Mutating a nanobody against a Sphingomonas plasmid stabilization protein

The target, a plasmid stabilization protein from Sphingomonas: MKVRLTETARAELRAIGDWIAQDDPERAASFTVELLERAWALSTFPAAYPLLEAFAHRGIRRCAFGKYLILYRIMAPDIEVLHFIHGARDVAALLGSEPH

The starting binder, a nanobody (VHH): QVQLVESGGGLVQPGGSLRLSCAASGSNLGGGITGWYRQAPGKQRELVAHILSGGGTEYADSVKGRFTISRDNAKNTVYLQMNSLKPEDTAVYYCNEGRPNLELIESGTIDPTESWGQGTQVTVSS

The site on the target centres on a helical stretch from Thr32 to Thr44, where hydrophobic Leu36 and Trp40 lie among charged Glu34, Glu37 and Arg38. Around it are strand residues Val3 to Leu5 and Phe65, helical Arg10, Leu13 and Arg14, and loop residues Phe45 and Tyr49. Numbering runs sequentially along each chain and follows no antibody scheme.

All structures and binding outcomes here are computed predictions, not assay results. Each design is made from the running best, initially the starting nanobody, and compared with it.

Is G108F/D111S/E114D a neutral change as far as binding goes?

Prediction: No, it is detrimental, and the starting nanobody remains the running best. In the binder's CDR3, Gly108 originally makes a backbone hydrogen bond with target Leu5, Asp111 forms a salt bridge with target Lys2, and Glu114 rests against target Trp40. The variant cannot be placed on the target with confidence, so its contacts are unknown and no single mutation can be blamed.

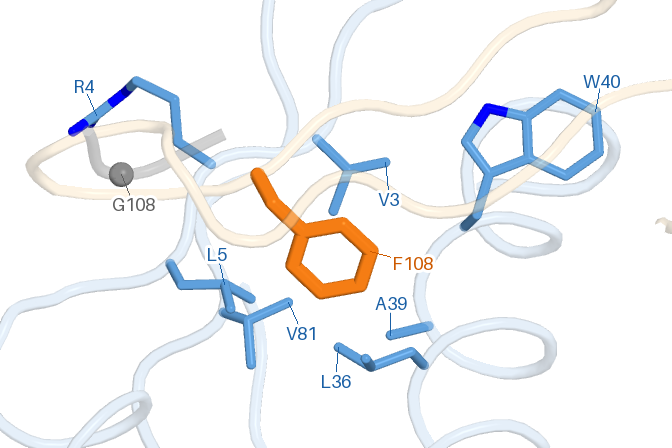
G108F, overlaid on the earlier pose near target Val3, Leu5 and Trp40, with the old residue in gray, the new in orange and target residues in blue. Each close-up shows one of several predicted models, with close polar atoms joined by dashes; the text goes by what most predictions agree on, which may be fewer bonds.

Does binding survive P100I intact?

Prediction: Yes, and it improves greatly, so P100I is carried forward. Proline and isoleucine at this CDR3 position both lie against target Leu36 and Glu37, while binder Glu58 gains a contact with target Phe45. The unchanged partners do little to explain so large a gain. Isoleucine may fit the helix more closely, or removing the proline ring may let the loop settle better.

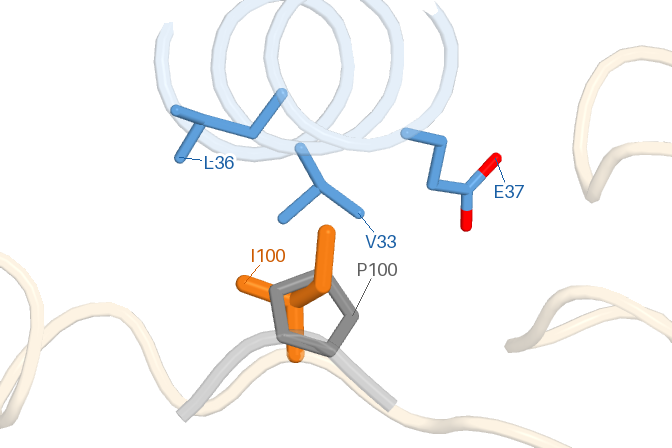
P100I beside target Val33, Leu36 and Glu37.

Put plainly, does E106D help or harm binding?

Prediction: Neither, really, and the running best is unchanged. Glu106 in CDR3 only grazes target Arg10, whereas the shorter aspartate forms a salt bridge with target Arg14. Pairing charges means partly stripping them of water, which may cancel the benefit.

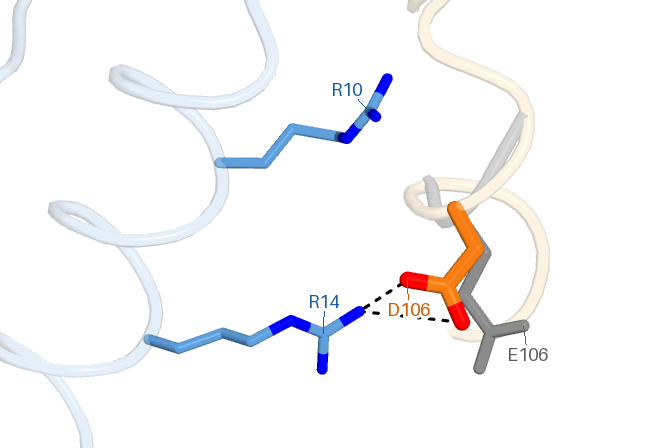
E106D with target Arg10 and Arg14.

In brief, what is the binding consequence of I110F?

Prediction: A steep decline, so binder Ile110 stays. This CDR3 residue nestles among target Val3, Leu5, Leu36, Ala39 and Trp40, and its backbone hydrogen-bonds to that of Val3. Phenylalanine reaches the same side chains but loses the hydrogen bond, although binder Thr109 now meets target Arg4. The ring is probably too bulky to sit there while the two backbones remain paired.

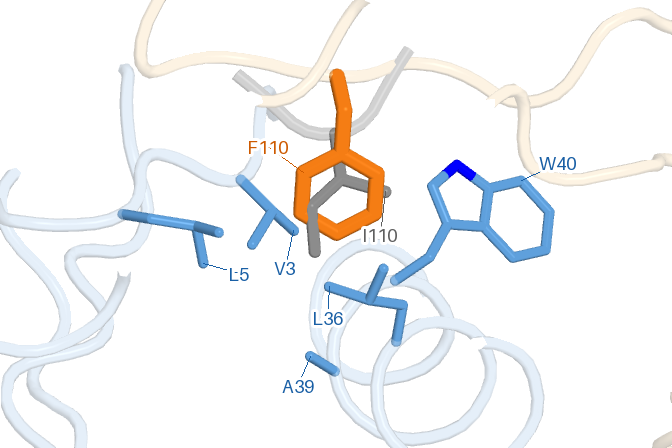
I110F among target Val3, Leu5, Leu36, Ala39 and Trp40.

As far as binding goes, is L52V neutral?

Prediction: No, it is detrimental and is dropped. Leu52 in CDR2 brushes target Glu37 and Arg38, and valine sits more firmly against Glu37. Binder Glu114 gains contact with target Trp40, but binder His50 comes away from target Ala41. Valine branches close to the backbone and may disturb how the neighbouring residues meet the helix.

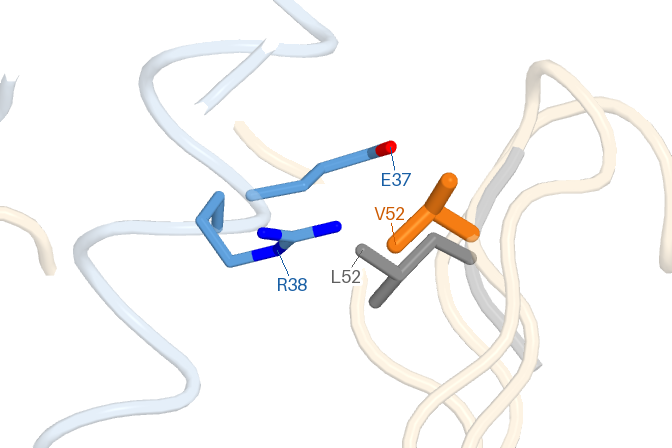
L52V next to target Glu37 and Arg38.

Does binding come through L52Y/Y59L/I100Y intact?

Prediction: No, it weakens sharply, and none of the mutations is kept. In CDR2, Tyr52 spreads over target Glu34, Glu37, Arg38 and Phe65, where leucine made only light contact, and Leu59 loses tyrosine's faint touch on target Phe45. In CDR3, Tyr100 trades target Leu36 for Trp40 and hydrogen-bonds to Glu37.

The whole nanobody shifts. Its Leu47 leaves target Thr44 and Phe45, its Tyr37 and Arg45 move onto that patch, and its His50 leaves target Ala41. The new rings may force this rearrangement, but the effects of the mutations cannot be separated.

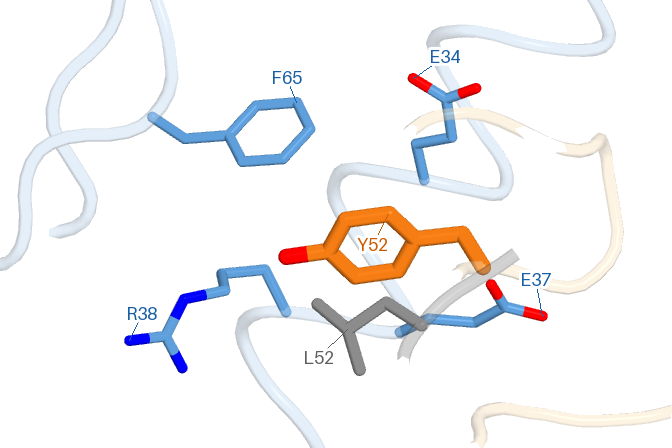
L52Y with target Glu34, Glu37, Arg38 and Phe65.

Does G54S/G56V/T109V help binding or harm it?

Prediction: It helps, and all three mutations join P100I in the running best. In CDR2, Ser54 settles against target Glu34 and Phe65, where glycine hardly reached the helix, and Val56 comes just within reach of target Arg38 and Phe65. In CDR3, Val109 lies against target Arg4, which threonine only skimmed. Binder Leu52 also picks up target Ala41. These small side chains plausibly fill gaps at the rim, though none can be credited alone.

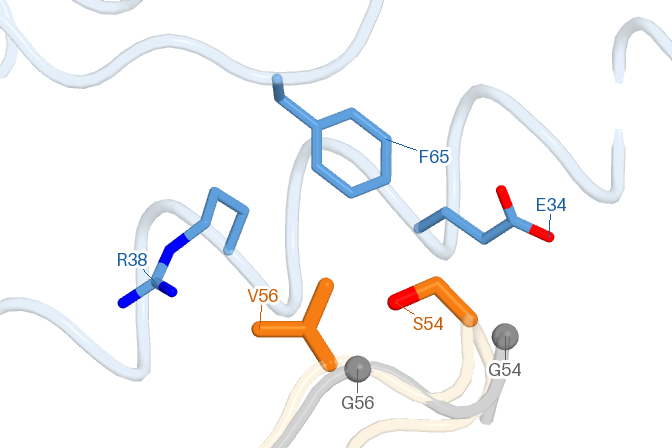
G54S and G56V near target Glu34, Arg38 and Phe65.

What verdict describes the binding consequence of E114L?

Prediction: Decline. The running best keeps Glu114, a CDR3 residue that by now has no stable target contact. Leucine reaches target Trp40, as does binder Ile100, but binder Ile110 loses target Ala39. One reading is that crowding around the tryptophan unseats a more valuable contact next door.

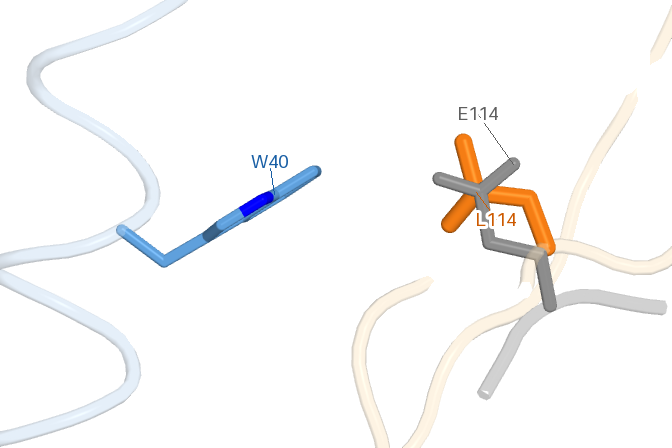
E114L beside target Trp40.

Is N101T a neutral change for binding?

Prediction: Yes, it is neutral, and it is not adopted. Asn101 in CDR3 has no lasting contact with the target, and threonine merely grazes target Leu36. Exchanging small polar residues at the margin of the interface would be expected to matter little.

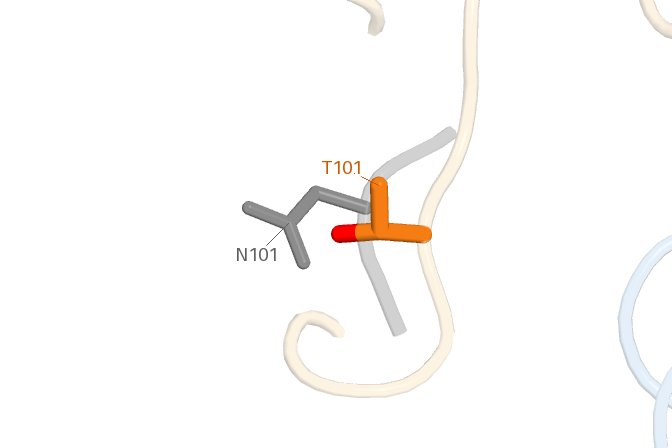
N101T, with no target residue near enough to be drawn.

Does binding survive I105L intact?

Prediction: Yes, it is essentially unchanged, and Ile105 stays. This CDR3 side chain touches target Leu13 and Leu36, while leucine keeps only Leu36. The two isomers are similarly hydrophobic, and the Leu13 contact appears dispensable.

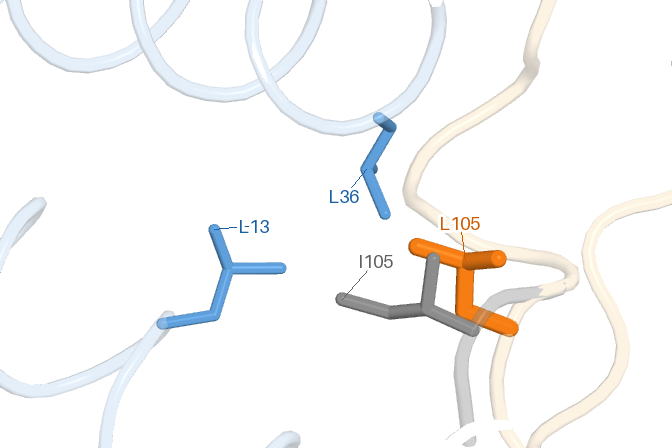
I105L with target Leu13 and Leu36.

On the current running best, does E106D help or harm binding?

Prediction: Neither, really, so Glu106 stays. Here the binder's glutamate has a backbone hydrogen bond to target Arg10. Aspartate replaces this with a salt bridge to target Arg14, and binder Ile105 gains target Leu5. Either acid seems to suit this positively charged patch.

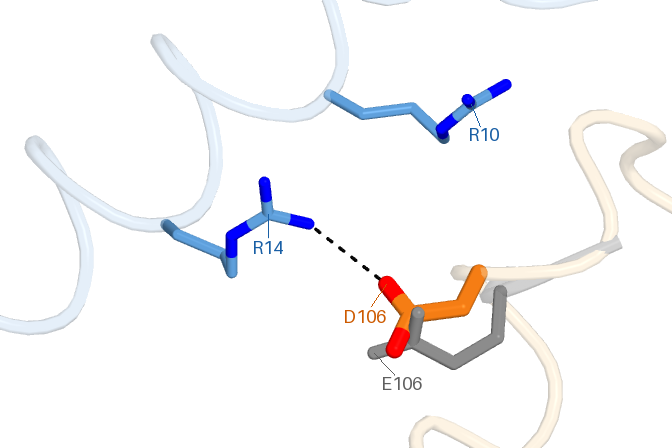
E106D near target Arg10 and Arg14.

What effect does I100V have on binding?

Prediction: None. The running best retains Ile100, which lies on target Leu36 and Glu37, whereas the smaller valine leans on target Val33. Since valine does about as well as isoleucine and proline did much worse, a branched aliphatic residue without proline's backbone constraint may matter more than the exact partner.

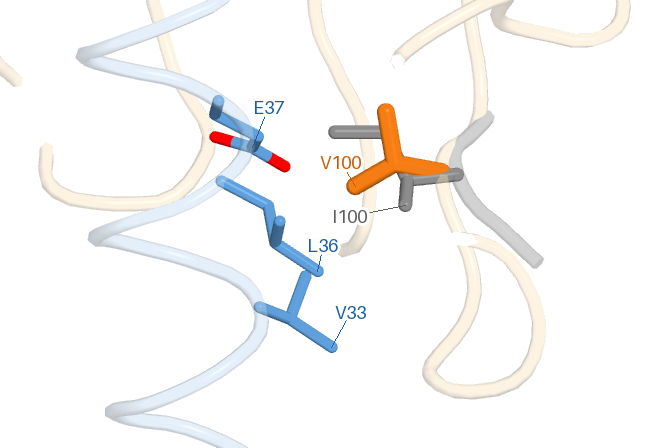
I100V alongside target Val33, Leu36 and Glu37.

Is I105W neutral where binding is concerned?

Prediction: Yes, it is neutral, and the running best stands. Tryptophan keeps isoleucine's contacts with target Leu13 and Leu36 and extends to Leu5 and Arg10. This part of the site apparently has room for a large ring, but covering more surface brings no predicted gain.

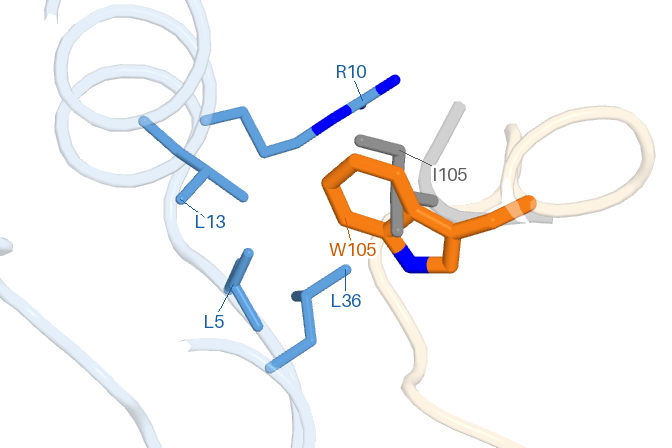
I105W among target Leu5, Arg10, Leu13 and Leu36.

Does binding remain intact with S53R?

Prediction: No, it weakens, and Ser53 is retained. This CDR2 serine hydrogen-bonds to target Glu37 through both backbone and side chain. Arginine keeps only the backbone bond and stretches along target Ser30 and Glu34 without forming a salt bridge. New contacts from binder Leu52 to target Arg38 and binder Ile105 to target Arg14 do not compensate. A well-placed hydroxyl seems worth more here than a positive charge near acidic residues.

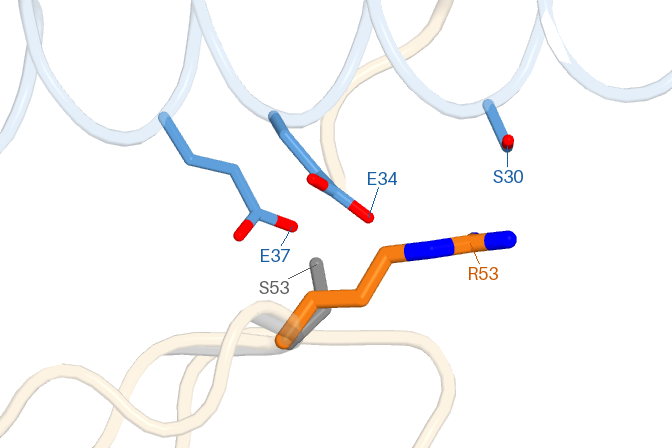
S53R with target Ser30, Glu34 and Glu37.

Plainly, does S53H/L102N/G108M help or harm binding?

Prediction: It harms it badly, and the design is set aside. Binder His53 touches target Glu34 and Glu37 but, like arginine, lacks serine's side-chain hydrogen bond. In CDR3, polar Asn102 only skims target Thr32 and Val33, which leucine covered. Binder Met108 preserves glycine's backbone bond to target Leu5 and adds contacts with Thr6, Glu7 and Arg10, while binder Ile105 loses target Leu36. The lost hydrogen bond and hydrophobic cover are both plausible causes, in unknown proportions.

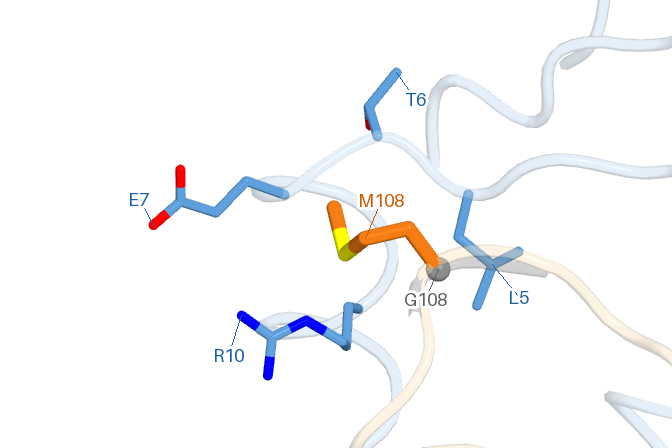
G108M near target Leu5, Thr6, Glu7 and Arg10.

What, is the binding consequence of I110V?

Prediction: None. Ile110 remains in the running best. Valine gives up target Ala39 but keeps Val3, Leu5, Leu36 and Trp40, along with the backbone hydrogen bond to Val3. The contrast with phenylalanine suggests that this hollow accepts a slightly smaller side chain as long as the backbones stay paired.

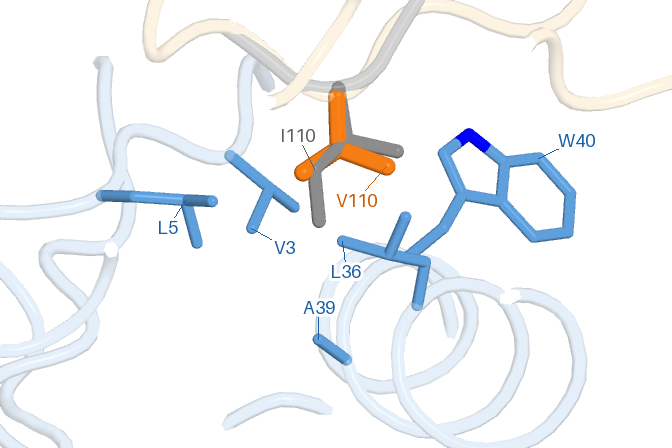
I110V among target Val3, Leu5, Leu36, Ala39 and Trp40.

Is I100Y/I105Y/E106R a neutral change as far as binding goes?

Prediction: No, it is strongly detrimental and is discarded. Binder Tyr100 again leaves target Leu36 for Trp40. Binder Tyr105 still meets target Leu13 and Leu36, and binder Arg106 keeps the backbone bond to target Arg10. Elsewhere, binder Leu102 loses target Val33, and binder Leu52 moves from target Ala41 to Arg38. Tyr100 is suspect because it appears in two poorly performing designs, and Arg106 may be repelled by the target's arginines, but neither is tested alone.

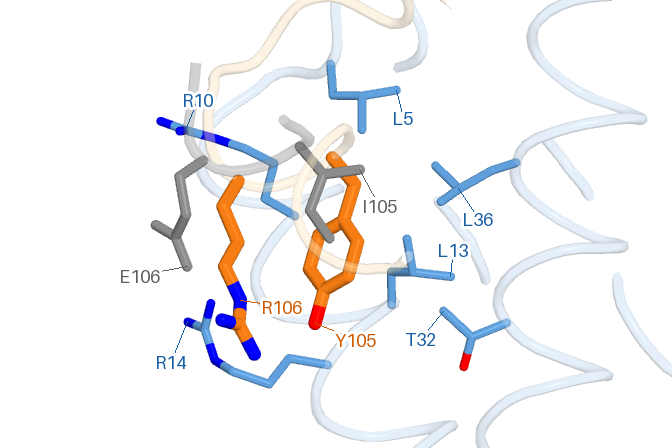
I105Y and E106R with target residues including Arg10, Leu13, Arg14 and Leu36.

Does binding survive L104D intact?

Prediction: Yes, and it improves, making this the running best. Leu104 in CDR3 has no consistent target contact, and aspartate scarcely touches target Leu5, so direct contacts do not explain the gain. Binder Ile100 does add target Val33. Replacing a possibly exposed hydrophobic residue with a charged one may favor a loop shape that fits the helix better.

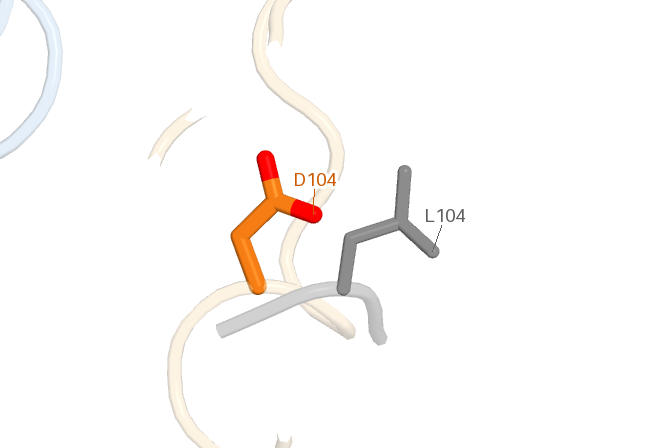
L104D, with no target residue close enough to show.

The best design overall carries G54S/G56V/P100I/L104D/T109V. It is predicted to bind far better than the starting nanobody, and its interface is modelled with confidence.

Its sequence: QVQLVESGGGLVQPGGSLRLSCAASGSNLGGGITGWYRQAPGKQRELVAHILSSGVTEYADSVKGRFTISRDNAKNTVYLQMNSLKPEDTAVYYCNEGRINLEDIESGVIDPTESWGQGTQVTVSS

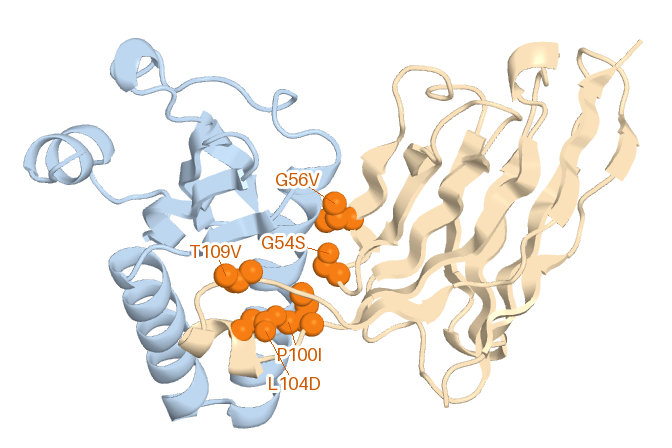
The whole final complex, with the target in pale blue, the binder in pale orange and side chains that differ from the start as orange spheres.

What does this target want from a binder? The predictions favor a CDR3 whose backbone pairs with target Leu5 and Val3 through binder positions 108 and 110, with isoleucine or valine at 110 tucked between strand and helix. They also favor isoleucine or valine over proline at binder position 100, near target Val33 and Leu36, with binder Leu102 covering the adjacent helix. Binder position 105 accepts isoleucine, leucine or tryptophan, and 106 takes either acid near the target's arginines. At binder position 104, aspartate is preferred to leucine.

In CDR2, the predictions favor Ser53 hydrogen-bonded to target Glu37 and leucine over valine at 52. Binder Ser54 and Val56 are favored as a group with CDR3 Val109. The model also places binder Ile33 and Pro112 on target Trp40, binder Leu47 on target Thr44 and Phe45, and binder Glu58 against target Arg38 and Tyr49, though no mutation tests these positions.

The changes to avoid, by these predictions, are phenylalanine at binder position 110, leucine at 114, and large residues at 53 that give up serine's hydrogen bond. Tyrosine at 100, asparagine at 102 and arginine at 106 also deserve caution, although the evidence against them comes only from combined mutations.